Designing an antibody against a charged helical face of a pterin dehydratase

The target is a putative pterin-4-alpha-carbinolamine dehydratase, a member of an enzyme family that helps recycle the pterin cofactor used by aromatic amino acid hydroxylases. The site poses a mixed chemical problem. Acidic residues (Asp44, Glu51, Asp84, Glu90, Glu91) and basic ones (Arg16, Arg29, Arg45, Arg88) sit among small or greasy ones such as Leu17, Pro18, Ala48, Ile49 and Ala87, mostly on helices. A binder has to cover the greasy patches and still give the charges suitable partners. Both the structures and the binding changes described here were computed by a model from predicted interfaces; nothing was measured.

Target sequence: MSGILAPEELTEALKRLPGWSGDGEGIERTAELPGFATAIAVVDRVAAIAEQLDHHPDIDIRWRTLTFRCSTHSAGGVTARDLDLAARIEEVLAGVS

The binder is an antibody variable fragment, with each chain numbered sequentially from its first residue.

Starting design, heavy and light chains: VH: EVQLVQSGAEVKKPGASVKVSCKASGYDFTSQTISWVRQAPGQRLEWMGYIFPKLDLIKYNEKFTGRVTITRDTSASTAYMELSSLRSEDTAVYYCARAGKLTEVELEPFSSYWGQGTLVTVSS VL: DIQMTQSPSSLSASVGDRVTITCRASQDVFKFLNWYQQKPGKAPKLLLYYASRLESGVPSRFSGSGSGTDYTLTISSLQPEDFATYFCQQDLSLPLTFGGGTKVEIK

Predicted complex (target, then binder):
Amino acid sequence: MSGILAPEELTEALKRLPGWSGDGEGIERTAELPGFATAIAVVDRVAAIAEQLDHHPDIDIRWRTLTFRCSTHSAGGVTARDLDLAARIEEVLAGVS
Amino acid sequence: EVQLVQSGAEVKKPGASVKVSCKASGYDFTSQTISWVRQAPGQRLEWMGYIFPKLDLIKYNEKFTGRVTITRDTSASTAYMELSSLRSEDTAVYYCARAGKLTEVELEPFSSYWGQGTLVTVSS
Amino acid sequence: DIQMTQSPSSLSASVGDRVTITCRASQDVFKFLNWYQQKPGKAPKLLLYYASRLESGVPSRFSGSGSGTDYTLTISSLQPEDFATYFCQQDLSLPLTFGGGTKVEIK
């Protein structure tokens, strides 16, 4: 059911998510935004997405630098749900310019 | 100026396929998602899916899964939507649309940049 | 899927009237709700995004409000060019979904 990704599956998935790194315990993405207001707007949209998916990242906010960390704690590792969330986070980050 | 220019109207028989193109100009084609949306006569707009060209990341509305294919040609700055196994109820105007650029406070995958629409008529 | 319900489906109004259109989402969309204007034979035109923010070039007589599941588009003083169909749309959850539209007609 939870589908913890095998190491080779995760390696292939991360090739399609440039900027994301990690292992079977968790994946992460760090992004520096143009300013603090923009960073908070990104957090707000990611939070709404996470609520809709019922799957939430850890978010570290350091001024205008964000780090997103994704893992499926109930499964004990990285699953397809984490990859879906990461892809949605990339879409949000792409909208910033 | 951002522009999305779509291919021309098509008339198809049931069971055929149609492929609509959407050529983008005035921005970095890879930087924003392009959505496909259709509107049957007198009906609401219906989202079919989108592509984020930079990552070739594609999401489909499950209603169309198995019949719709969204692709892109980065060198031609063009997105495509192909709908197969056409039925008379697929008669609609098909639009491509791009997210607007936001610089400071708002992120939006959907915006005011729309193609002119492509009428696809499916009739026997 | 998030269902979007607009009310009314049509209305008749005169130039100068205040017009109010409502949109209800089947679940919280966290203000990720847009409003479009569409005239016959034309592509939709974005009026408002994030529930209340005015798109560039859109007249200030258009305004939006709401949160949670309930959202409202208001035209403070209807102009001749405002007779059109208006759609709400949520852009939070996939599939993206649109309201059924509200046709605003000349009385």

In the starting design, heavy-chain CDR-H2 lay along the target's Pro18, Ala87, Glu90, Glu91 and Ala94, while CDR-H3 reached Thr38, Ala41, Arg45 and Ser97. The light chain covered Arg45, Ala48, Ile49, Glu51, Gln52 and Arg88. This was the first incumbent, the design each variant had to beat.

The first variant carried heavy-chain Y50L and light-chain D91G. Tyr50, in CDR-H2, hydrogen-bonded to the target's Glu91 and packed against it. Asp91, in CDR-L3, made a salt bridge with the target's Arg45 and a backbone hydrogen bond to it. Binding to the target after Y50L and D91G was tentatively predicted to be reduced, so the incumbent stayed. The model placed neither new residue reliably. A likely reason is that leucine cannot hydrogen-bond through its side chain and glycine has no charge to offer Arg45, though the two effects cannot be separated.

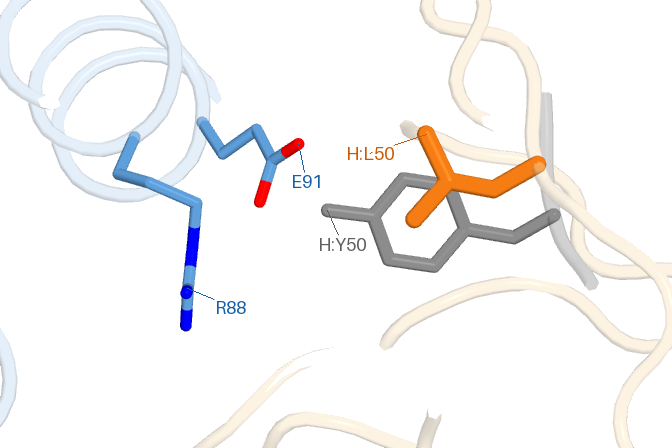
Heavy-chain Y50L beside the target's Arg88 and Glu91, with the old side chain in gray, the new one in orange and the target's residues in blue. The close-ups each come from a single predicted structure, whose polar contacts are dashed; a bond that most other predictions lack is treated as absent in the text.

The next variant combined heavy-chain L55P and K101R with light-chain F30L. Leu55, in CDR-H2, packed on the target's Pro18 and Glu90; Lys101, in CDR-H3, packed on Ser97; Phe30, in CDR-L1, packed on Ala48 and Glu51. Binding of this variant was predicted to be worse than that of the incumbent, which was kept. No dependable placement emerged for the new residues. Proline's rigidity may have disturbed the CDR-H2 loop, but any of the three mutations could be responsible.

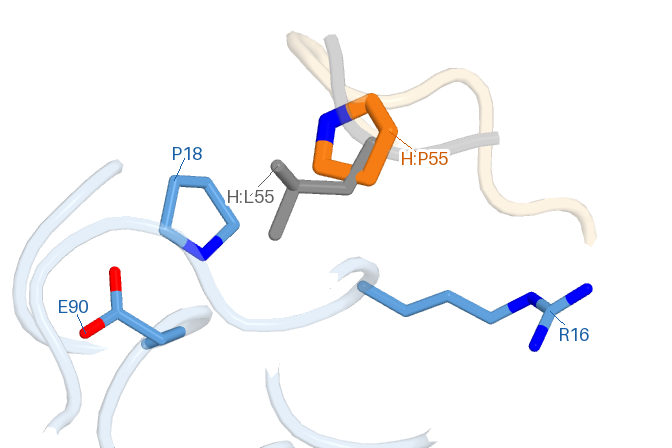
Heavy-chain L55P beside the target's Arg16, Pro18 and Glu90.

Another variant paired heavy-chain L57R with light-chain F32Y. Leu57, in CDR-H2, packed on the target's Ala87, and Phe32, in CDR-L1, packed on Arg45 and Ala48. The complex between the target and the L57R and F32Y variant was predicted to bind far more tightly than the incumbent, and it became the new incumbent. Arg57 kept the packing on Ala87 and formed salt bridges with Asp84 and Glu91, despite lying near the like-charged Arg88. Tyr32 kept its predecessor's packing and added a side-chain hydrogen bond to the backbone of Arg45. Both changes plausibly helped by adding polar contacts without giving up greasy ones, but their shares are unknown.

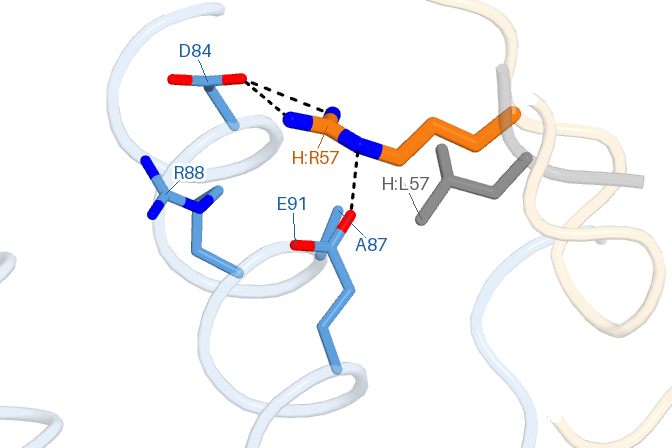
Heavy-chain L57R beside the target's Asp84, Ala87, Arg88 and Glu91.

From this incumbent came a variant with heavy-chain L102Q and light-chain Y32S and S93E. Leu102, in CDR-H3, paired backbone to backbone with the target's Gly95 and packed on Val96. Tyr32 made the contacts just described, and Ser93, in CDR-L3, hydrogen-bonded to Gln52 and packed on it. With L102Q, Y32S and S93E, target binding was predicted to be greatly diminished, and the incumbent stood. None of the new residues could be placed with confidence. The variant gave up a greasy side chain at 102 and an aromatic ring at 32, either of which may have mattered.

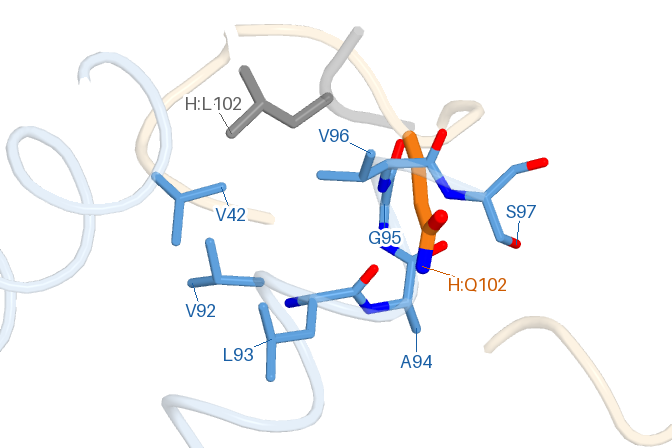
Heavy-chain L102Q, laid onto the earlier design's pose, near the target's Gly95, Val96 and Ser97.

The following variant made three mutations in CDR-H3: heavy-chain T103D, P109S and S112V. In the incumbent, none of these positions held a steady contact with the target. For this variant, predicted affinity for the target rose plainly relative to the incumbent, and all three mutations were carried forward. The new residues still made no steady contact themselves. Around them, heavy-chain Glu104 gained packing on the target's Pro34 and Ser97, and light-chain Leu94 gained packing on Arg88, while light-chain Leu92 lost its packing on Gln52. The benefit was therefore probably indirect, perhaps through the loop's shape, and cannot be assigned to one mutation.

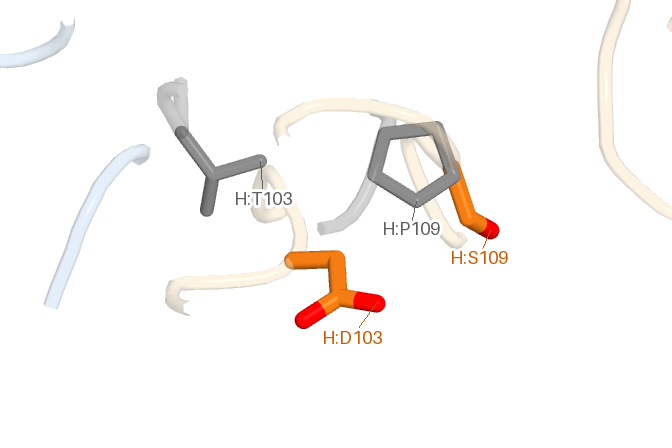
Heavy-chain T103D and P109S, with the old binder laid onto the new pose and no target residue close enough to be drawn.

A further variant held heavy-chain F52Y and L102N with light-chain Y32T. Phe52, in CDR-H2, packed on the target's Glu90, Glu91 and Ala94; Leu102 and Tyr32 had their earlier contacts with Gly95 and Val96, and with Arg45 and Ala48. Binding to the target after F52Y, L102N and Y32T was predicted, tentatively, to be much reduced, and the incumbent was retained. The new residues had no trustworthy placement. Threonine is too small to replace tyrosine's ring over Arg45 and Ala48, which may be part of the cause.

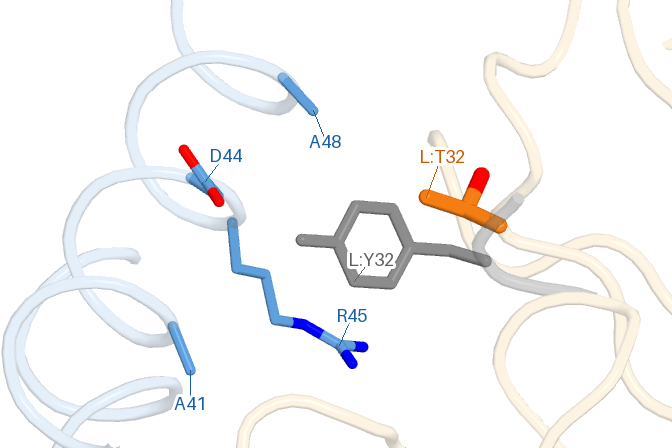
Light-chain Y32T, laid onto the earlier design's pose, near the target's Ala41, Asp44, Arg45 and Ala48.

Next came heavy-chain L102V with light-chain F30Y and S52D. Leu102 paired with Gly95 and packed on Val96, Phe30 packed on Ala48, and Ser52, in CDR-L2, had no steady contact. Binding of this variant was predicted to be about on par with that of the incumbent, which stayed in place. Val102 kept the backbone pairing but lost the packing on Val96; Tyr30 still packed on Ala48, and Asp52 touched nothing steadily. Heavy-chain Phe52 also lost its packing on Ala94. The likely reading is that valine and tyrosine were close enough in character to their predecessors.

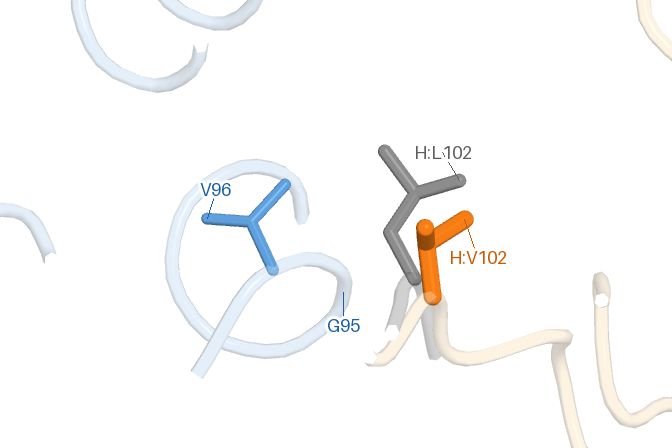
Heavy-chain L102V beside the target's Gly95 and Val96.

A related variant kept L102V and F30Y but joined them to heavy-chain S31N. Ser31, in CDR-H1, only grazed the target's Ala94, while Leu102 and Phe30 made the contacts described above. The complex between the target and this variant was predicted to bind about as tightly as the incumbent, which was not replaced. Asn31 still only grazed Ala94, Val102 again kept just the backbone pairing, and Tyr30 packed on both Ala48 and Glu51. Glu104 lost Ser97 and light-chain Leu94 lost Arg88, apparently at little cost.

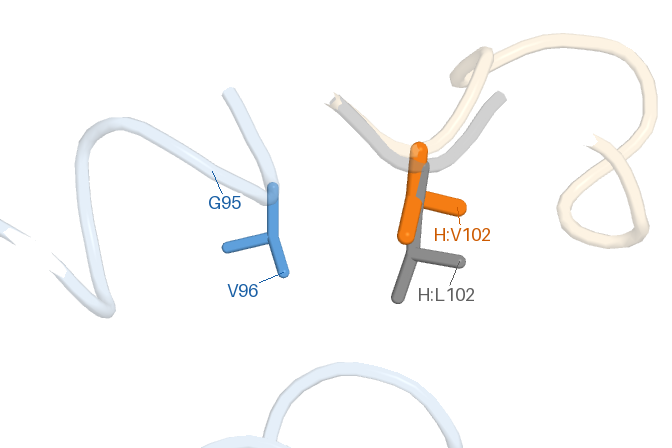
Heavy-chain L102V, from the variant that also carried S31N, beside the target's Gly95 and Val96.

Another variant brought together heavy-chain T33Y and L107T with light-chain F30K. Thr33, in CDR-H1, lightly touched the target's Glu91; Leu107, in CDR-H3, lightly touched Ala37 and Thr38; Phe30 packed on Ala48. With T33Y, L107T and F30K, target binding was predicted to be greatly diminished, leaving the incumbent unchanged. The model found no reliable position for the new residues. Lysine is a poor substitute for an aromatic ring against Ala48, and a bulky tyrosine at 33 may have crowded the site.

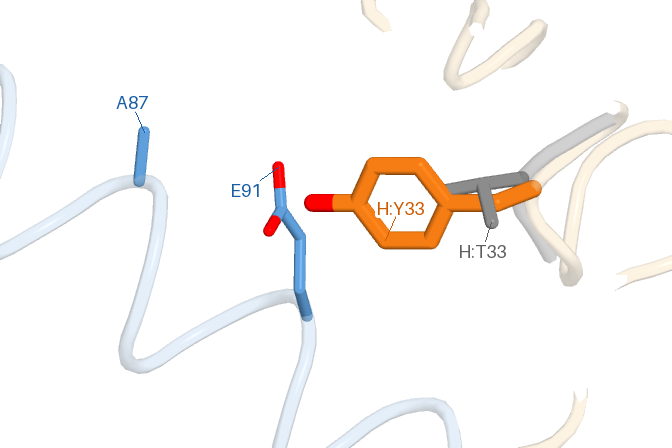
Heavy-chain T33Y, laid onto the earlier design's pose, near the target's Ala87 and Glu91.

The variant after that combined heavy-chain L55Y with light-chain F30R and L92G. Leu55 now packed on the target's Leu17, Ala87 and Glu90, and Phe30 on Ala48. Leu92, in CDR-L3, packed on Ala48 and Ile49 and made a backbone hydrogen bond to Arg88. For this variant, predicted affinity fell far below the incumbent's, and the incumbent remained. No new residue was placed with confidence. Glycine at 92 removes a greasy side chain from a greasy patch, a plausible but unisolated part of the loss.

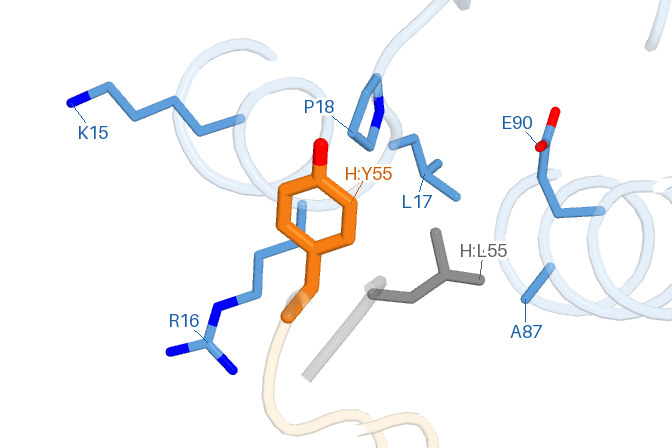
Heavy-chain L55Y, laid onto the earlier design's pose, near the target's Leu17, Pro18, Ala87 and Glu90.

Two heavy-chain mutations, T30I in CDR-H1 and A99R in CDR-H3, made up the following variant. Neither old residue had a steady contact with the target. Binding to the target after T30I and A99R was predicted, tentatively, to be about unchanged, so the incumbent was kept. Ile30 still made no steady contact, Arg99 came near the like-charged Arg45, and Glu104 lost its packing on Ser97. An arginine facing another arginine offers no obvious attraction, which fits the lack of gain.

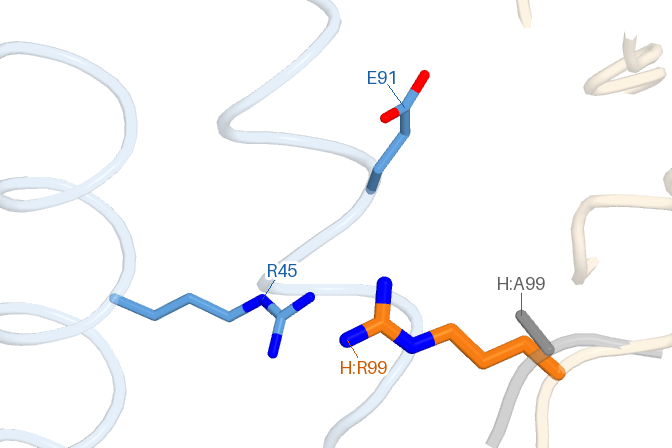
Heavy-chain A99R beside the target's Arg45 and Glu91.

The next variant carried heavy-chain D56N and G100H. Asp56, in CDR-H2, packed on the target's Arg16, and Gly100, in CDR-H3, just brushed Gly95. Binding of this variant was predicted to be far worse than that of the incumbent, which held its place. Neither Asn56 nor His100 made a steady contact. Nearby, heavy-chain Gln32 lost its packing on Ala94, and Glu104 lost both Pro34 and Ser97. Removing a negative charge beside Arg16 probably hurt, though the histidine may have contributed.

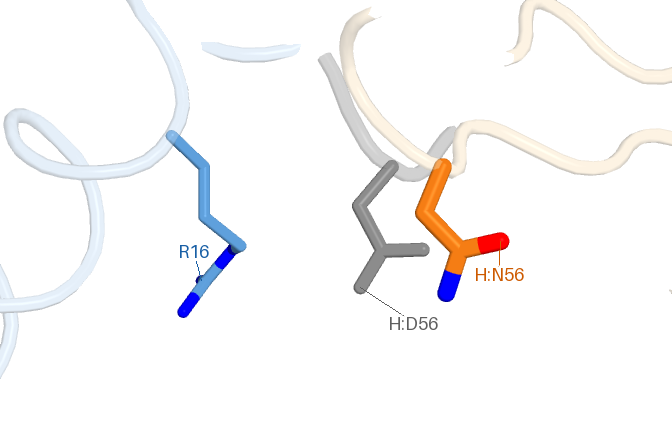
Heavy-chain D56N beside the target's Arg16.

A variant with heavy-chain S31Y and K54M and light-chain F30L followed. Ser31 grazed the target's Ala94, and Phe30 packed on Ala48. Lys54, in CDR-H2, formed a salt bridge with Glu90 and packed on Pro18, although it lay near the like-charged Arg29. The complex between the target and this variant was predicted to bind far less tightly than the incumbent, which survived. Met54 only skimmed Glu90, while Tyr31 and Leu30 roughly kept the old contacts. Light-chain Asp91 also lost its salt bridge with Arg45. The missing charge at 54 is a likely contributor, since methionine cannot pair with Glu90.

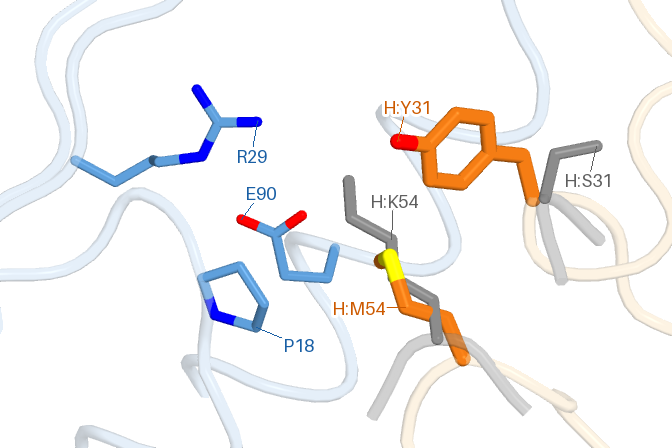
Heavy-chain K54M and S31Y beside the target's Pro18, Arg29 and Glu90.

Heavy-chain K101S was then tried with light-chain L92F and S93H. Lys101 now made side-chain hydrogen bonds to the backbone of the target's Ala94 and Ser97 and packed on Gly95. Leu92 packed on Ala48 and Ile49, and Ser93 hydrogen-bonded to Gln52. With K101S, L92F and S93H, target binding was predicted to be greatly diminished, and the incumbent stayed. The new residues had no dependable placement. Serine is much shorter than lysine and may not reach the same partners, while the two larger light-chain residues may have fitted poorly.

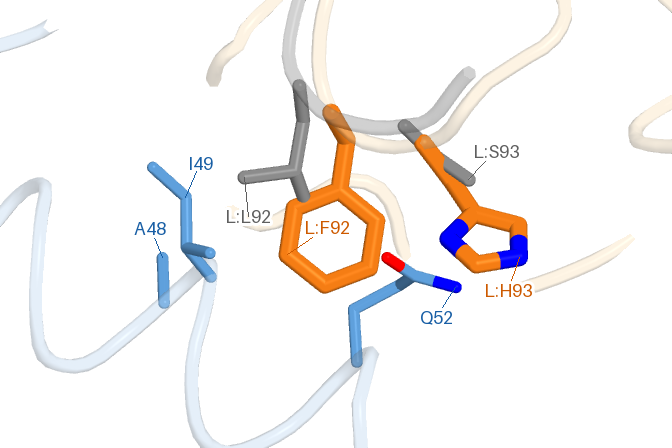
Light-chain L92F and S93H, laid onto the earlier design's pose, near the target's Ala48, Ile49 and Gln52.

Another variant contained heavy-chain S31N, R57L and L102I. Ser31 grazed Ala94, Arg57 held its salt bridges with the target's Asp84 and Glu91, and Leu102 paired with Gly95 and packed on Val96. For this variant, predicted affinity fell plainly relative to the incumbent, which was retained. Leu57 merely grazed Ala87 and Glu91, and Ile102 kept only the backbone pairing. Since S31N had appeared in a variant that held level, the lost charge at 57 is the likelier cause, with L102I not excluded.

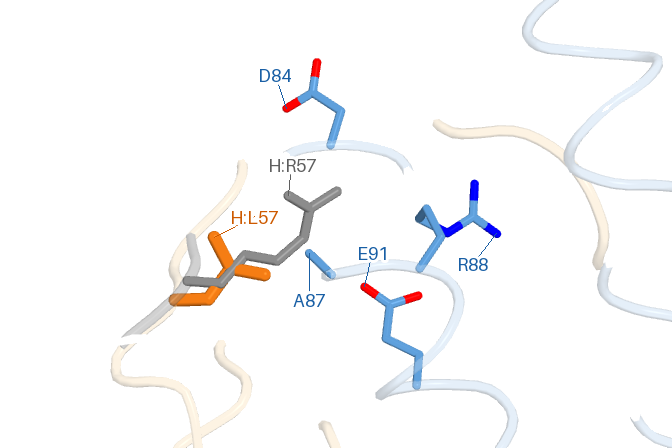
Heavy-chain R57L beside the target's Asp84, Ala87, Arg88 and Glu91.

The variant that followed joined heavy-chain F52M and L107I to light-chain L92I. Phe52 packed on the target's Glu90, Glu91 and Ala94, Leu107 grazed Ala37 and Thr38, and Leu92 packed on Ala48 and Ile49. Binding to the target after F52M, L107I and L92I was predicted, tentatively, to be much reduced, and the incumbent stood. Ile92 kept its predecessor's contacts and added packing on Arg45, but Met52 lost Ala94, and the unmutated Lys54 lost its salt bridge with Glu90. The loss of an aromatic ring at 52 may have unsettled CDR-H2.

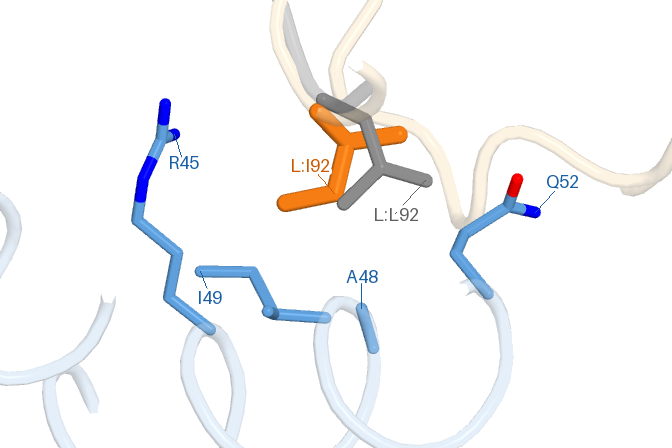
Light-chain L92I beside the target's Arg45, Ala48, Ile49 and Gln52.

The best design overall was therefore the incumbent carrying heavy-chain L57R, T103D, P109S and S112V and light-chain F32Y, predicted to bind far better than the start.

Final design, heavy and light chains: VH: EVQLVQSGAEVKKPGASVKVSCKASGYDFTSQTISWVRQAPGQRLEWMGYIFPKLDRIKYNEKFTGRVTITRDTSASTAYMELSSLRSEDTAVYYCARAGKLDEVELESFSVYWGQGTLVTVSS VL: DIQMTQSPSSLSASVGDRVTITCRASQDVFKYLNWYQQKPGKAPKLLLYYASRLESGVPSRFSGSGSGTDYTLTISSLQPEDFATYFCQQDLSLPLTFGGGTKVEIK

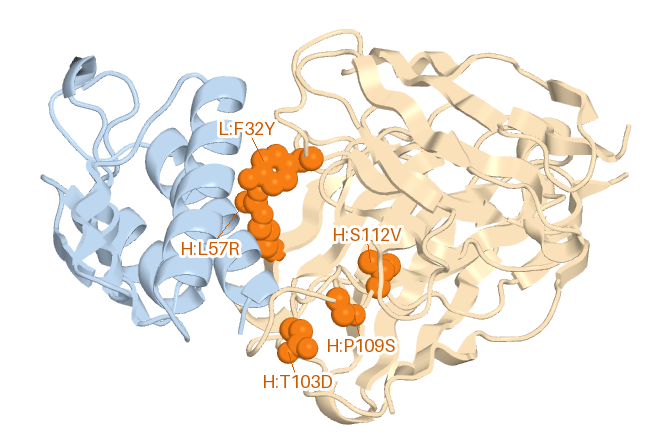
The whole final complex, with the target in pale blue, the binder in pale orange and the side chains that differ from the start as orange spheres.

What the predictions favor is a binder that matches this target's charges while keeping its greasy patches covered. The clearest case is heavy-chain position 57, where arginine, facing Asp84 and Glu91, arrived with a large gain and left with a loss, though other mutations came along both times. Lysine at 54, facing Glu90, and aspartate at 56, near Arg16, look worth keeping for the same reason. So do Tyr50, against Glu91, and light-chain Asp91, against Arg45.

Light-chain position 32 appears to want a tyrosine, which offers both a ring and a hydrogen bond; small polar replacements came only in much weaker variants. Light-chain position 30 tolerated phenylalanine or tyrosine over Ala48, whereas lysine, arginine and leucine appeared only in losing combinations. Heavy-chain position 102 accepted valine in place of leucine, but glutamine and asparagine accompanied large losses. Phenylalanine at 52 and leucine at 55, both in CDR-H2, and light-chain Leu92 and Ser93 are also best left alone, though no variant tested any of them singly.

Residues away from the contact surface can still matter, as the three CDR-H3 mutations taken together suggest. The main things to avoid are stripping charge from a residue that faces an opposite charge, putting polar or charged side chains over the Ala48 and Val96 patches, and risking several contact residues at once, which also hides the cause of any loss.